# Refining a minibinder against a DUF2147 domain-containing protein

The target was a DUF2147 domain-containing protein from Terriglobus roseus.

Target sequence: MRVFGAASLLLMCGFLQLSTNVVRAQQNGILGYWKEPGGSVIHVATCGKDVCATLAAISPTAPGRVDNNNPDAGLRTRSLCGLRLGEGFQMVNPTKAEDGKLYDPKSGRTYNGRMESHGDVLSLRGYVGISLLGRTEKWNRTSETAVCKQ

Starting binder sequence: DDDDGSAFNRAARRIARALADAAEEESGEPFSRKQRRALLAVTKRAIREDGDIESPGVDDPSGVKDLARAVKRYFQRLGFDEPLVYDALDELIN

Computed backbone of the complex, before any changes:
């Protein structure tokens, strides 16, 4: 008669309970690093009283590293790395900022912008005139580091 | 306003009104005068930047349809994602 199971059952349940109070507020708001669908990394941070978005890393598969679609010919040779893509956002609460401007280097267009986070997803809406006339992109929170200076 | 008397400006105002009316019906909130001016400005820009506008027929509602198609192409090119915008334009086109 063998009694293997009796000694191994006694205390394992108690220790697993310690991990159930995982902190629920780990991810906060719109600030931080976000990966856009093309694979580039954007840093959303305070800039004075506003919120700004800066290109922190260019995707390895990006079509280029300069702002060659800019409507101003004098700006077409500037580097995209470290470029401020978003500015003037007014923080409404930790998860929402409104009334900003967004520059899209792919199209060379500037939009009105707002952003809102839900956990690890940032919804970034670029629009013209009124928010109805726009498009929303979803960016994913990332731990990837900035490789662009500044 | 009959100073510019242009079919373009009249058509642009009609398109912008259709967009505003659809949005107000959906939300239940009236547009402000500022919002209406912004919508008209975007509508005119959409027509100008389409780049494929031909002269409309001389005398008719088909000019509005052609300009509404131009606005729709512009919004589609920019990837605008509100279905009610396209529904309102389609009512003008169809």

Every structure and binding change described here was predicted by computer rather than measured.

## 1. E26K+F80A

In simulations of the complex, the E26K+F80A mutant bound about as favorably as the starting design. The binder's loop residue F80 had rested against target V128, L133 and G134, whereas the small alanine only grazed G134. In helix 1, E26 had made no lasting contact, and the lysine just brushed target L132.

Nearby, binder L78 moved from target R109 to V128, binder V42 left L133, and binder E82 lost its salt bridge to R125. The new contacts may have offset the losses. Neither replacement was kept.

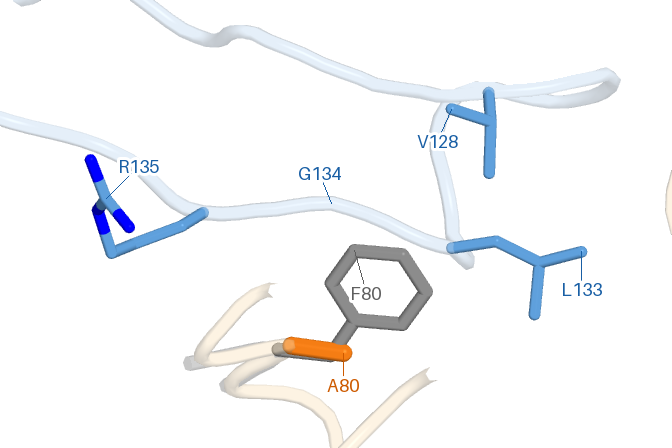
F80A beside target V128, L133, G134 and R135, with the old side chain in gray, the new one in orange and the target's residues in blue. These views use one predicted model apiece and draw its polar contacts as dashes; the text counts only contacts that most of the models share.

## 2. E82P

The model suggested that E82P left affinity far lower than before. In the binder's loop between helices 3 and 4, E82 had formed a salt bridge with target R125 and leaned on L132. The mutant could not be placed reliably on the target. Proline removes the negative charge and restricts the backbone, and either effect could have unsettled this loop. The starting design remained the best so far.

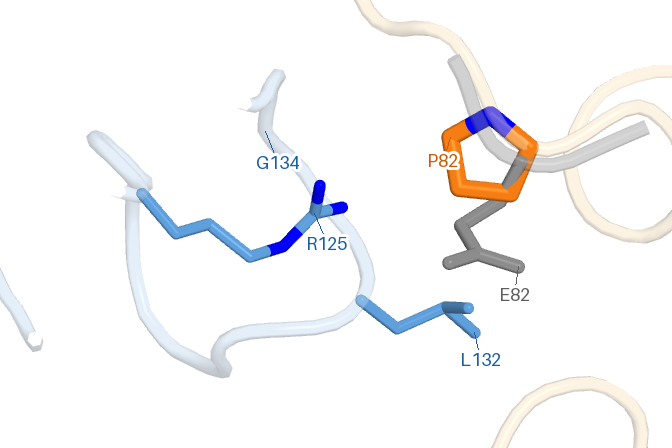
E82P with target R125, L132 and G134.

## 3. E49Y+D81E

E49Y+D81E probably left the binder holding the target much less tightly. E49, in binder helix 2, had paired with target R109, a salt bridge that tyrosine cannot make. The binder's loop residue D81 had formed a salt bridge with target R125, lain against R135 and hydrogen-bonded to the backbone of T136, while its own backbone bonded to that of G134.

No dependable binding arrangement emerged. Glutamate keeps the charge but is one carbon longer, which may have spoiled the fit, although the loss of E49 could also have been responsible. Both replacements were discarded.

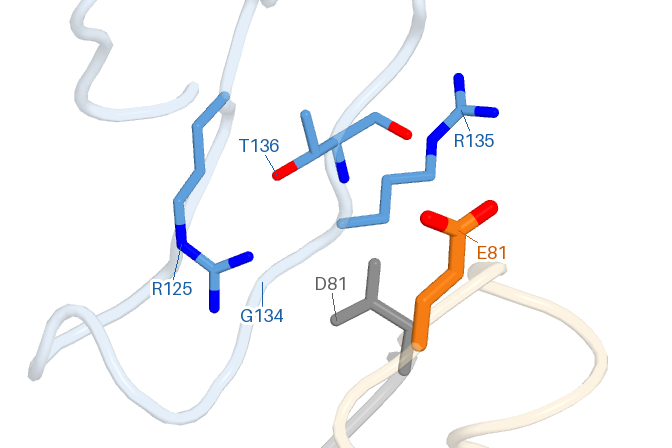
D81E with target R125, G134, R135 and T136.

## 4. Y74D

Set against the best design so far, the Y74D mutant was predicted to bind far more weakly. Y74, in binder helix 3, had only skimmed target R109, yet with aspartate there the binder's position became uncertain. So faint a contact did not explain the result. The aromatic ring may have supported the binder's own fold, and aspartate is also poorly suited to the middle of a helix. Y74 stayed.

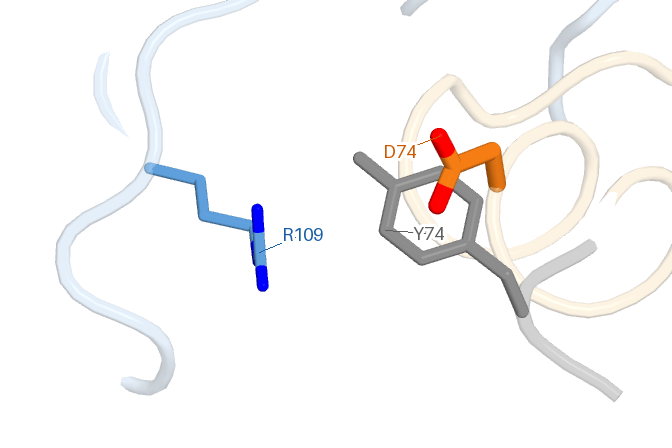
Y74D near target R109, with the mutant superimposed on the earlier design's pose.

## 5. T43I+F80A

Next to the best design so far, the T43I+F80A mutant was predicted to bind better. Position 43, in binder helix 2, had no persistent target contact as either threonine or isoleucine. A80 again gave up the phenylalanine's packing on target V128, L133 and G134, keeping only a light touch on G134.

Binder L78 shifted from target R109 to Y111, an aromatic partner well suited to leucine. Binder L39 lost contact with L133, and the salt bridge from binder E82 to R125 disappeared. Isoleucine may have firmed up the binder's helices while alanine made room for L78, but neither replacement was tested alone, so the credit belonged to the pair. Both were carried forward.

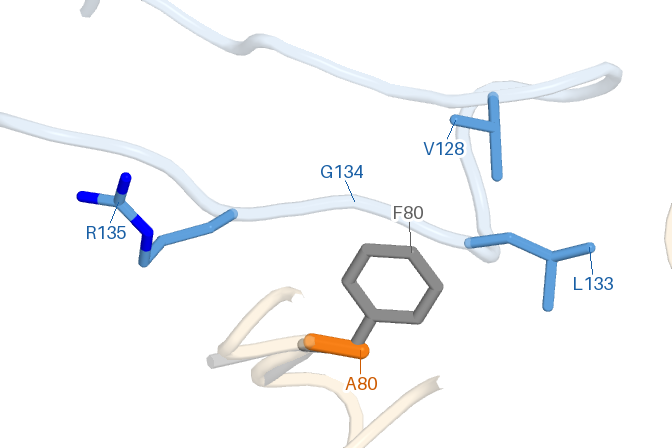
F80A with target V128, L133, G134 and R135.

## 6. D81M

The computed effect of D81M on binding was a large decrease. Binder D81 had tied its loop to target R125, G134, R135 and T136, and with methionine the model found no convincing placement. Methionine is long and uncharged, so it cannot form the salt bridge to R125 and is a poor partner for a backbone hydrogen bond. This single replacement showed that the prediction was sensitive to position 81 itself. It was not kept.

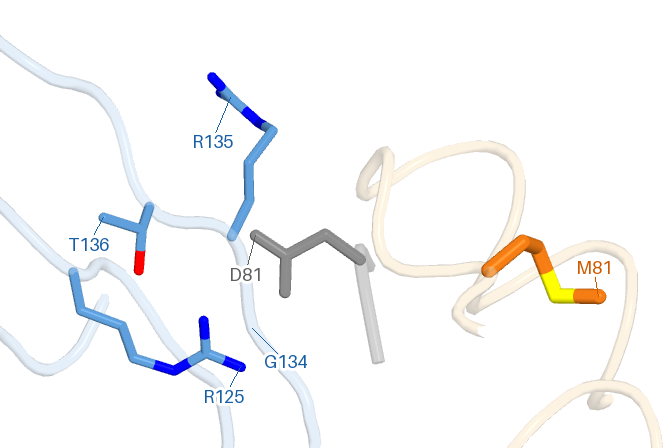
D81M among target R125, G134, R135 and T136, with the mutant overlaid on the earlier design's pose.

## 7. D81V

In the modelled complex, the D81V mutant bound far less favorably than the best design so far, and its position was again unresolved. Valine is close to aspartate in size, but it is branched and nonpolar, offering nothing to the charge of target R125 or the backbone of T136. With both long and short hydrophobic residues faring badly, the site appeared to need aspartate's polar chemistry. D81 was retained.

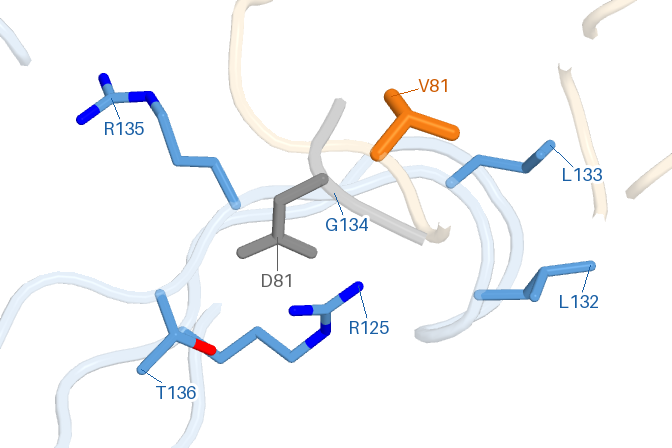
D81V with target R125 and the stretch from L132 to T136, the mutant superimposed on the earlier design's pose.

## 8. L78E

According to the model, L78E left affinity much lower than before. L78, in binder helix 3, had nestled against target Y111 and V128, and the mutant had no trustworthy pose. Although the positively charged target R109 lay nearby, the leucine's actual partners were an aromatic ring and a nonpolar side chain. A carboxylate was probably a poor match for them, since burying it means stripping away water. The replacement was dropped.

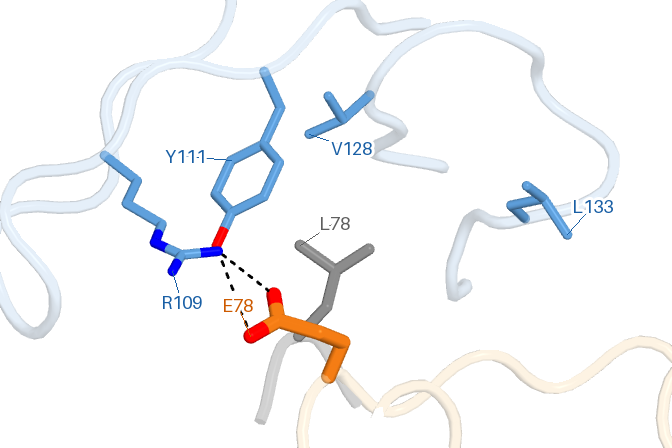
L78E with target R109, Y111, V128 and L133.

## 9. E82Q

E82Q was expected to leave the binder attached much less tightly. Glutamine has nearly the shape of glutamate, and it touched target L132 just as binder E82 had. The salt bridge to R125 was already absent from the best design so far, so the contacts did not account for the drop. One possibility was that the negative charge helped at longer range, attracting the target's arginines or stabilizing the start of binder helix 4. E82 stayed in place.

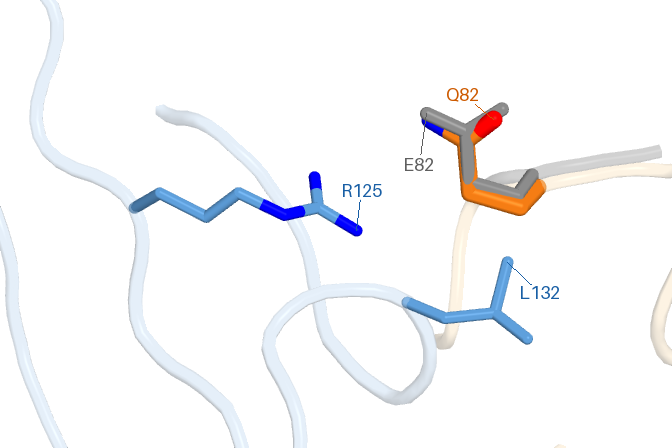
E82Q beside target R125 and L132.

## 10. F75M+D81N

Compared with the best design so far, the F75M+D81N mutant was predicted to be a far weaker binder. F75, in binder helix 3, had pressed on target L133, and methionine swapped its rigid ring for a flexible chain. Asparagine kept the size of D81 and some ability to form hydrogen bonds, but lacked the charge for a salt bridge with target R125.

The model could not settle on a bound arrangement. This fitted a need for aspartate at position 81, though F75M may have contributed. Neither replacement was carried forward.

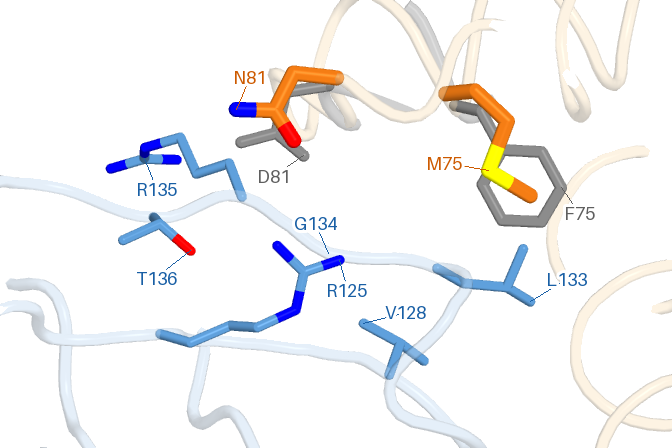
D81N and F75M with target R125, V128, L133, G134, R135 and T136.

## 11. Q76E+L84E

Alongside the best design so far, the Q76E+L84E mutant bound much worse in the prediction. Position 76, in binder helix 3, made no regular target contact before or after. In helix 4, E84 still lay against target L132 as L84 had, but it brought a charge up to a hydrophobic side chain.

Binder A23 gained a contact with L132, and binder E82 recovered its salt bridge to R125, so added contacts did not guarantee a better result. The mismatch at position 84 was a plausible cause, but it could not be separated from Q76E. Both were set aside.

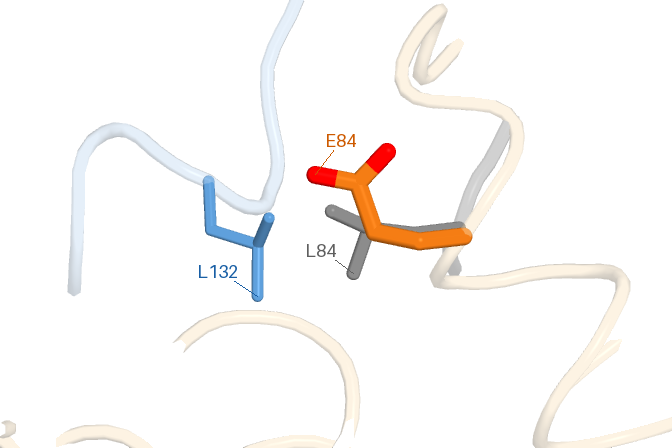
L84E next to target L132.

## 12. L78S

For L78S, the predicted change in binding was a steep fall. Serine is too small and polar to reproduce the packing of binder L78 on target Y111 and V128, and the mutant's placement was unreliable. Because serine is neutral, the earlier result with glutamate was probably about more than charge. Both had removed the leucine's nonpolar surface. L78 was kept.

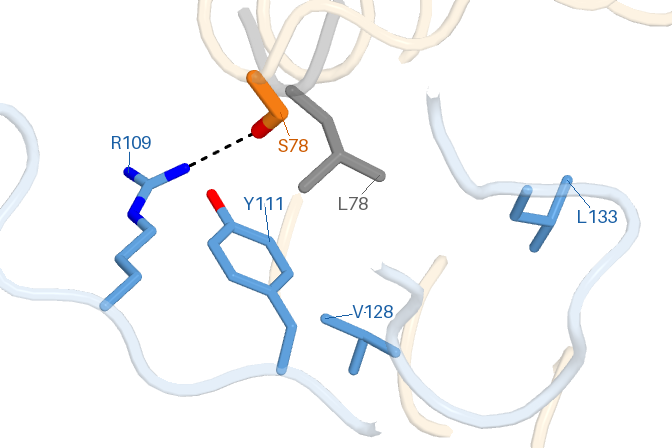
L78S with target R109, Y111, V128 and L133.

## 13. L78G

When simulated with the target, the L78G mutant bound far less favorably than the best design so far. Glycine left no side chain to meet target Y111 and V128, and it may also have loosened binder helix 3. Once more, no clear pose emerged. Charged, small polar and absent side chains had now given the same result, pointing to a need for hydrophobic bulk at position 78. The leucine remained.

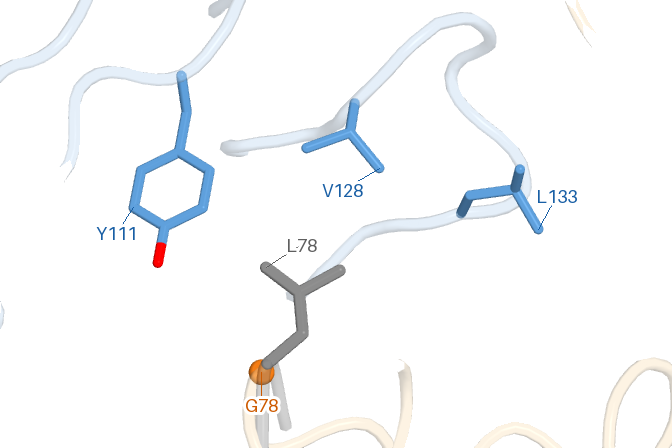
L78G near target Y111, V128 and L133, with the mutant overlaid on the earlier design's pose.

## 14. G79Q+E82I

The model indicated that G79Q+E82I left affinity far below its previous level. G79, in the binder loop after helix 3, had lightly touched target G134 and R135, while binder E82 had rested on L132. The mutant could not be positioned with confidence.

Glycine allows turns that other residues make with difficulty, so glutamine may have distorted the loop leading to binder D81. Isoleucine might suit L132, but like proline and glutamine it removed the charge at position 82. Either replacement could have been responsible, and neither was kept.

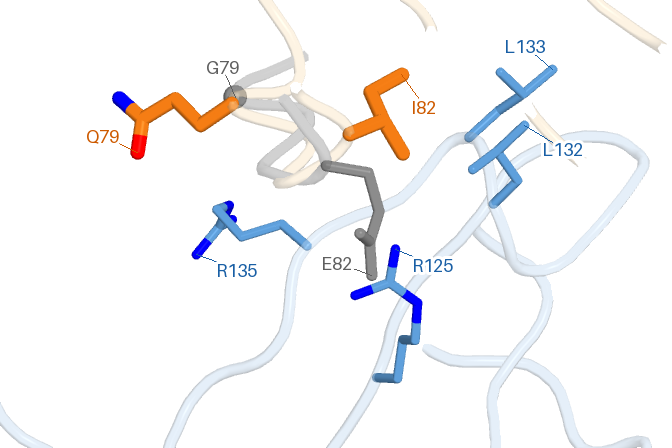
E82I and G79Q with target R125, L132, L133 and R135, the mutant superimposed on the earlier design's pose.

## 15. F31L

F31L probably left the binder gripping the target more tightly. In the binder loop before helix 2, leucine packed against target I130 just as phenylalanine had. The differences lay elsewhere. Binder helix 1 joined in, with L19 meeting target L133 and A23 meeting L132, while binder V42 lost L133 and binder L84 lost L132.

The smaller side chain, still hydrophobic, may have let the target's nonpolar loop settle closer to helix 1. F31L was carried forward with T43I+F80A.

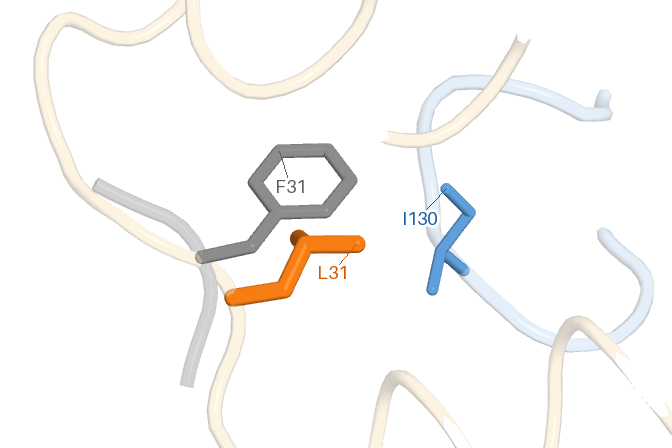
F31L beside target I130.

## 16. L39V

Measured against the best design so far by prediction alone, the L39V mutant was the tighter binder. In binder helix 2, L39 had been touching only target I130, whereas valine reached both I130 and L133. A shorter side chain thus engaged more of the target, perhaps because it let the loop sit more snugly against the helix while keeping the surface nonpolar. L39V joined the best design so far.

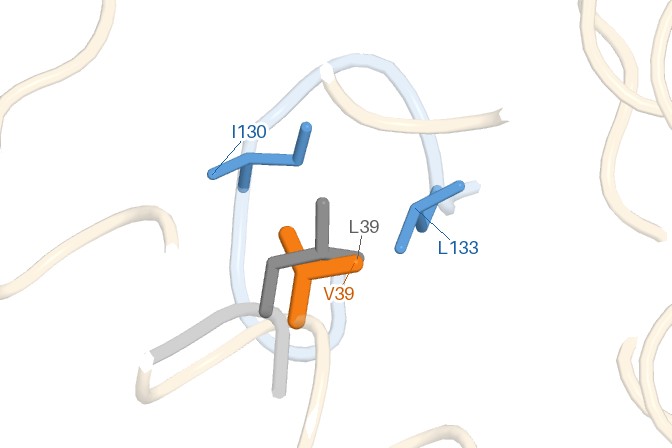
L39V with target I130 and L133.

## 17. E82A+D87E

Next to the best design so far, the E82A+D87E mutant was computed to bind much worse. Binder E82 had lain against target L132, which alanine scarcely reached. Position 87, in binder helix 4, had no lasting target contact with either acidic residue.

Binder V39 lost its packing on target L133, and binder V85 lost L132. A potentially repulsive approach between binder R45 and target R109 also vanished, evidently without making up the difference. The result matched the other mutants lacking E82, although D87E was not tested separately. Both replacements were discarded.

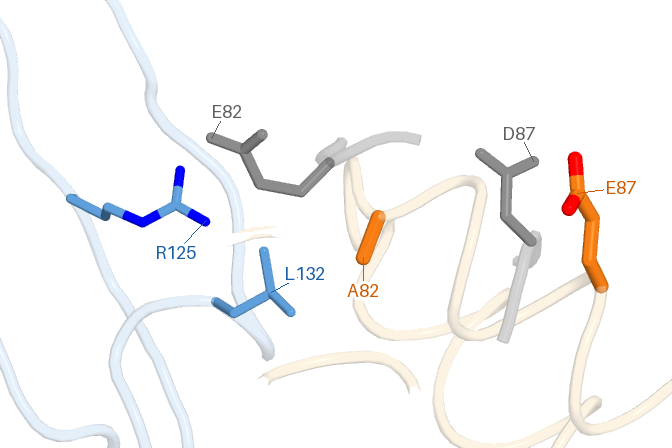
E82A and D87E with target R125 and L132.

## The best design

The best design overall carried F31L+L39V+T43I+F80A. It was predicted to bind far better than the starting design, with a confidently modelled interface.

Final binder sequence: DDDDGSAFNRAARRIARALADAAEEESGEPLSRKQRRAVLAVIKRAIREDGDIESPGVDDPSGVKDLARAVKRYFQRLGADEPLVYDALDELIN

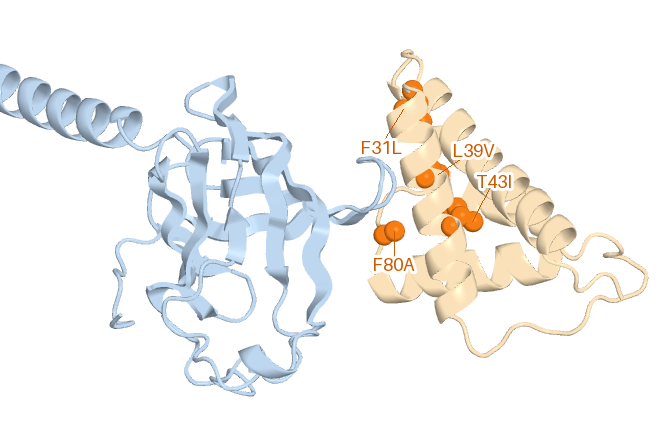
The whole final complex, with the target in pale blue, the binder in pale orange and the side chains that differ from the start as orange spheres.

## What this target wants from a binder

The predictions favored a closely fitting nonpolar surface around the target loop from V128 to L133. Binder L31, Q35 and V39 met I130, A38 met G129, and V42 met V128. Binder L19, V39, F75 and V85 surrounded L133, while A23, E82 and V85 met L132. Bigger was not always better, since leucine was preferred to phenylalanine at position 31 and valine to leucine at 39. Alanine at 80 was favored in combination with isoleucine at 43.

Along the target's strands, the predictions favored leucine at binder position 78, against Y111, and aspartate at 81, engaging R125, G134, R135 and T136. They also favored glutamate at 82, even without a salt bridge, and tyrosine over aspartate at 74. Binder E49 paired with target R109 in the final design, but like F75, G79 and L84 it was replaced only in combination, so its individual importance remained uncertain.

The changes to avoid, on these predictions, were polar or tiny residues at 78, any substitute for aspartate at 81, loss of the charge at 82 and, more tentatively, a charge at 84 beside target L132.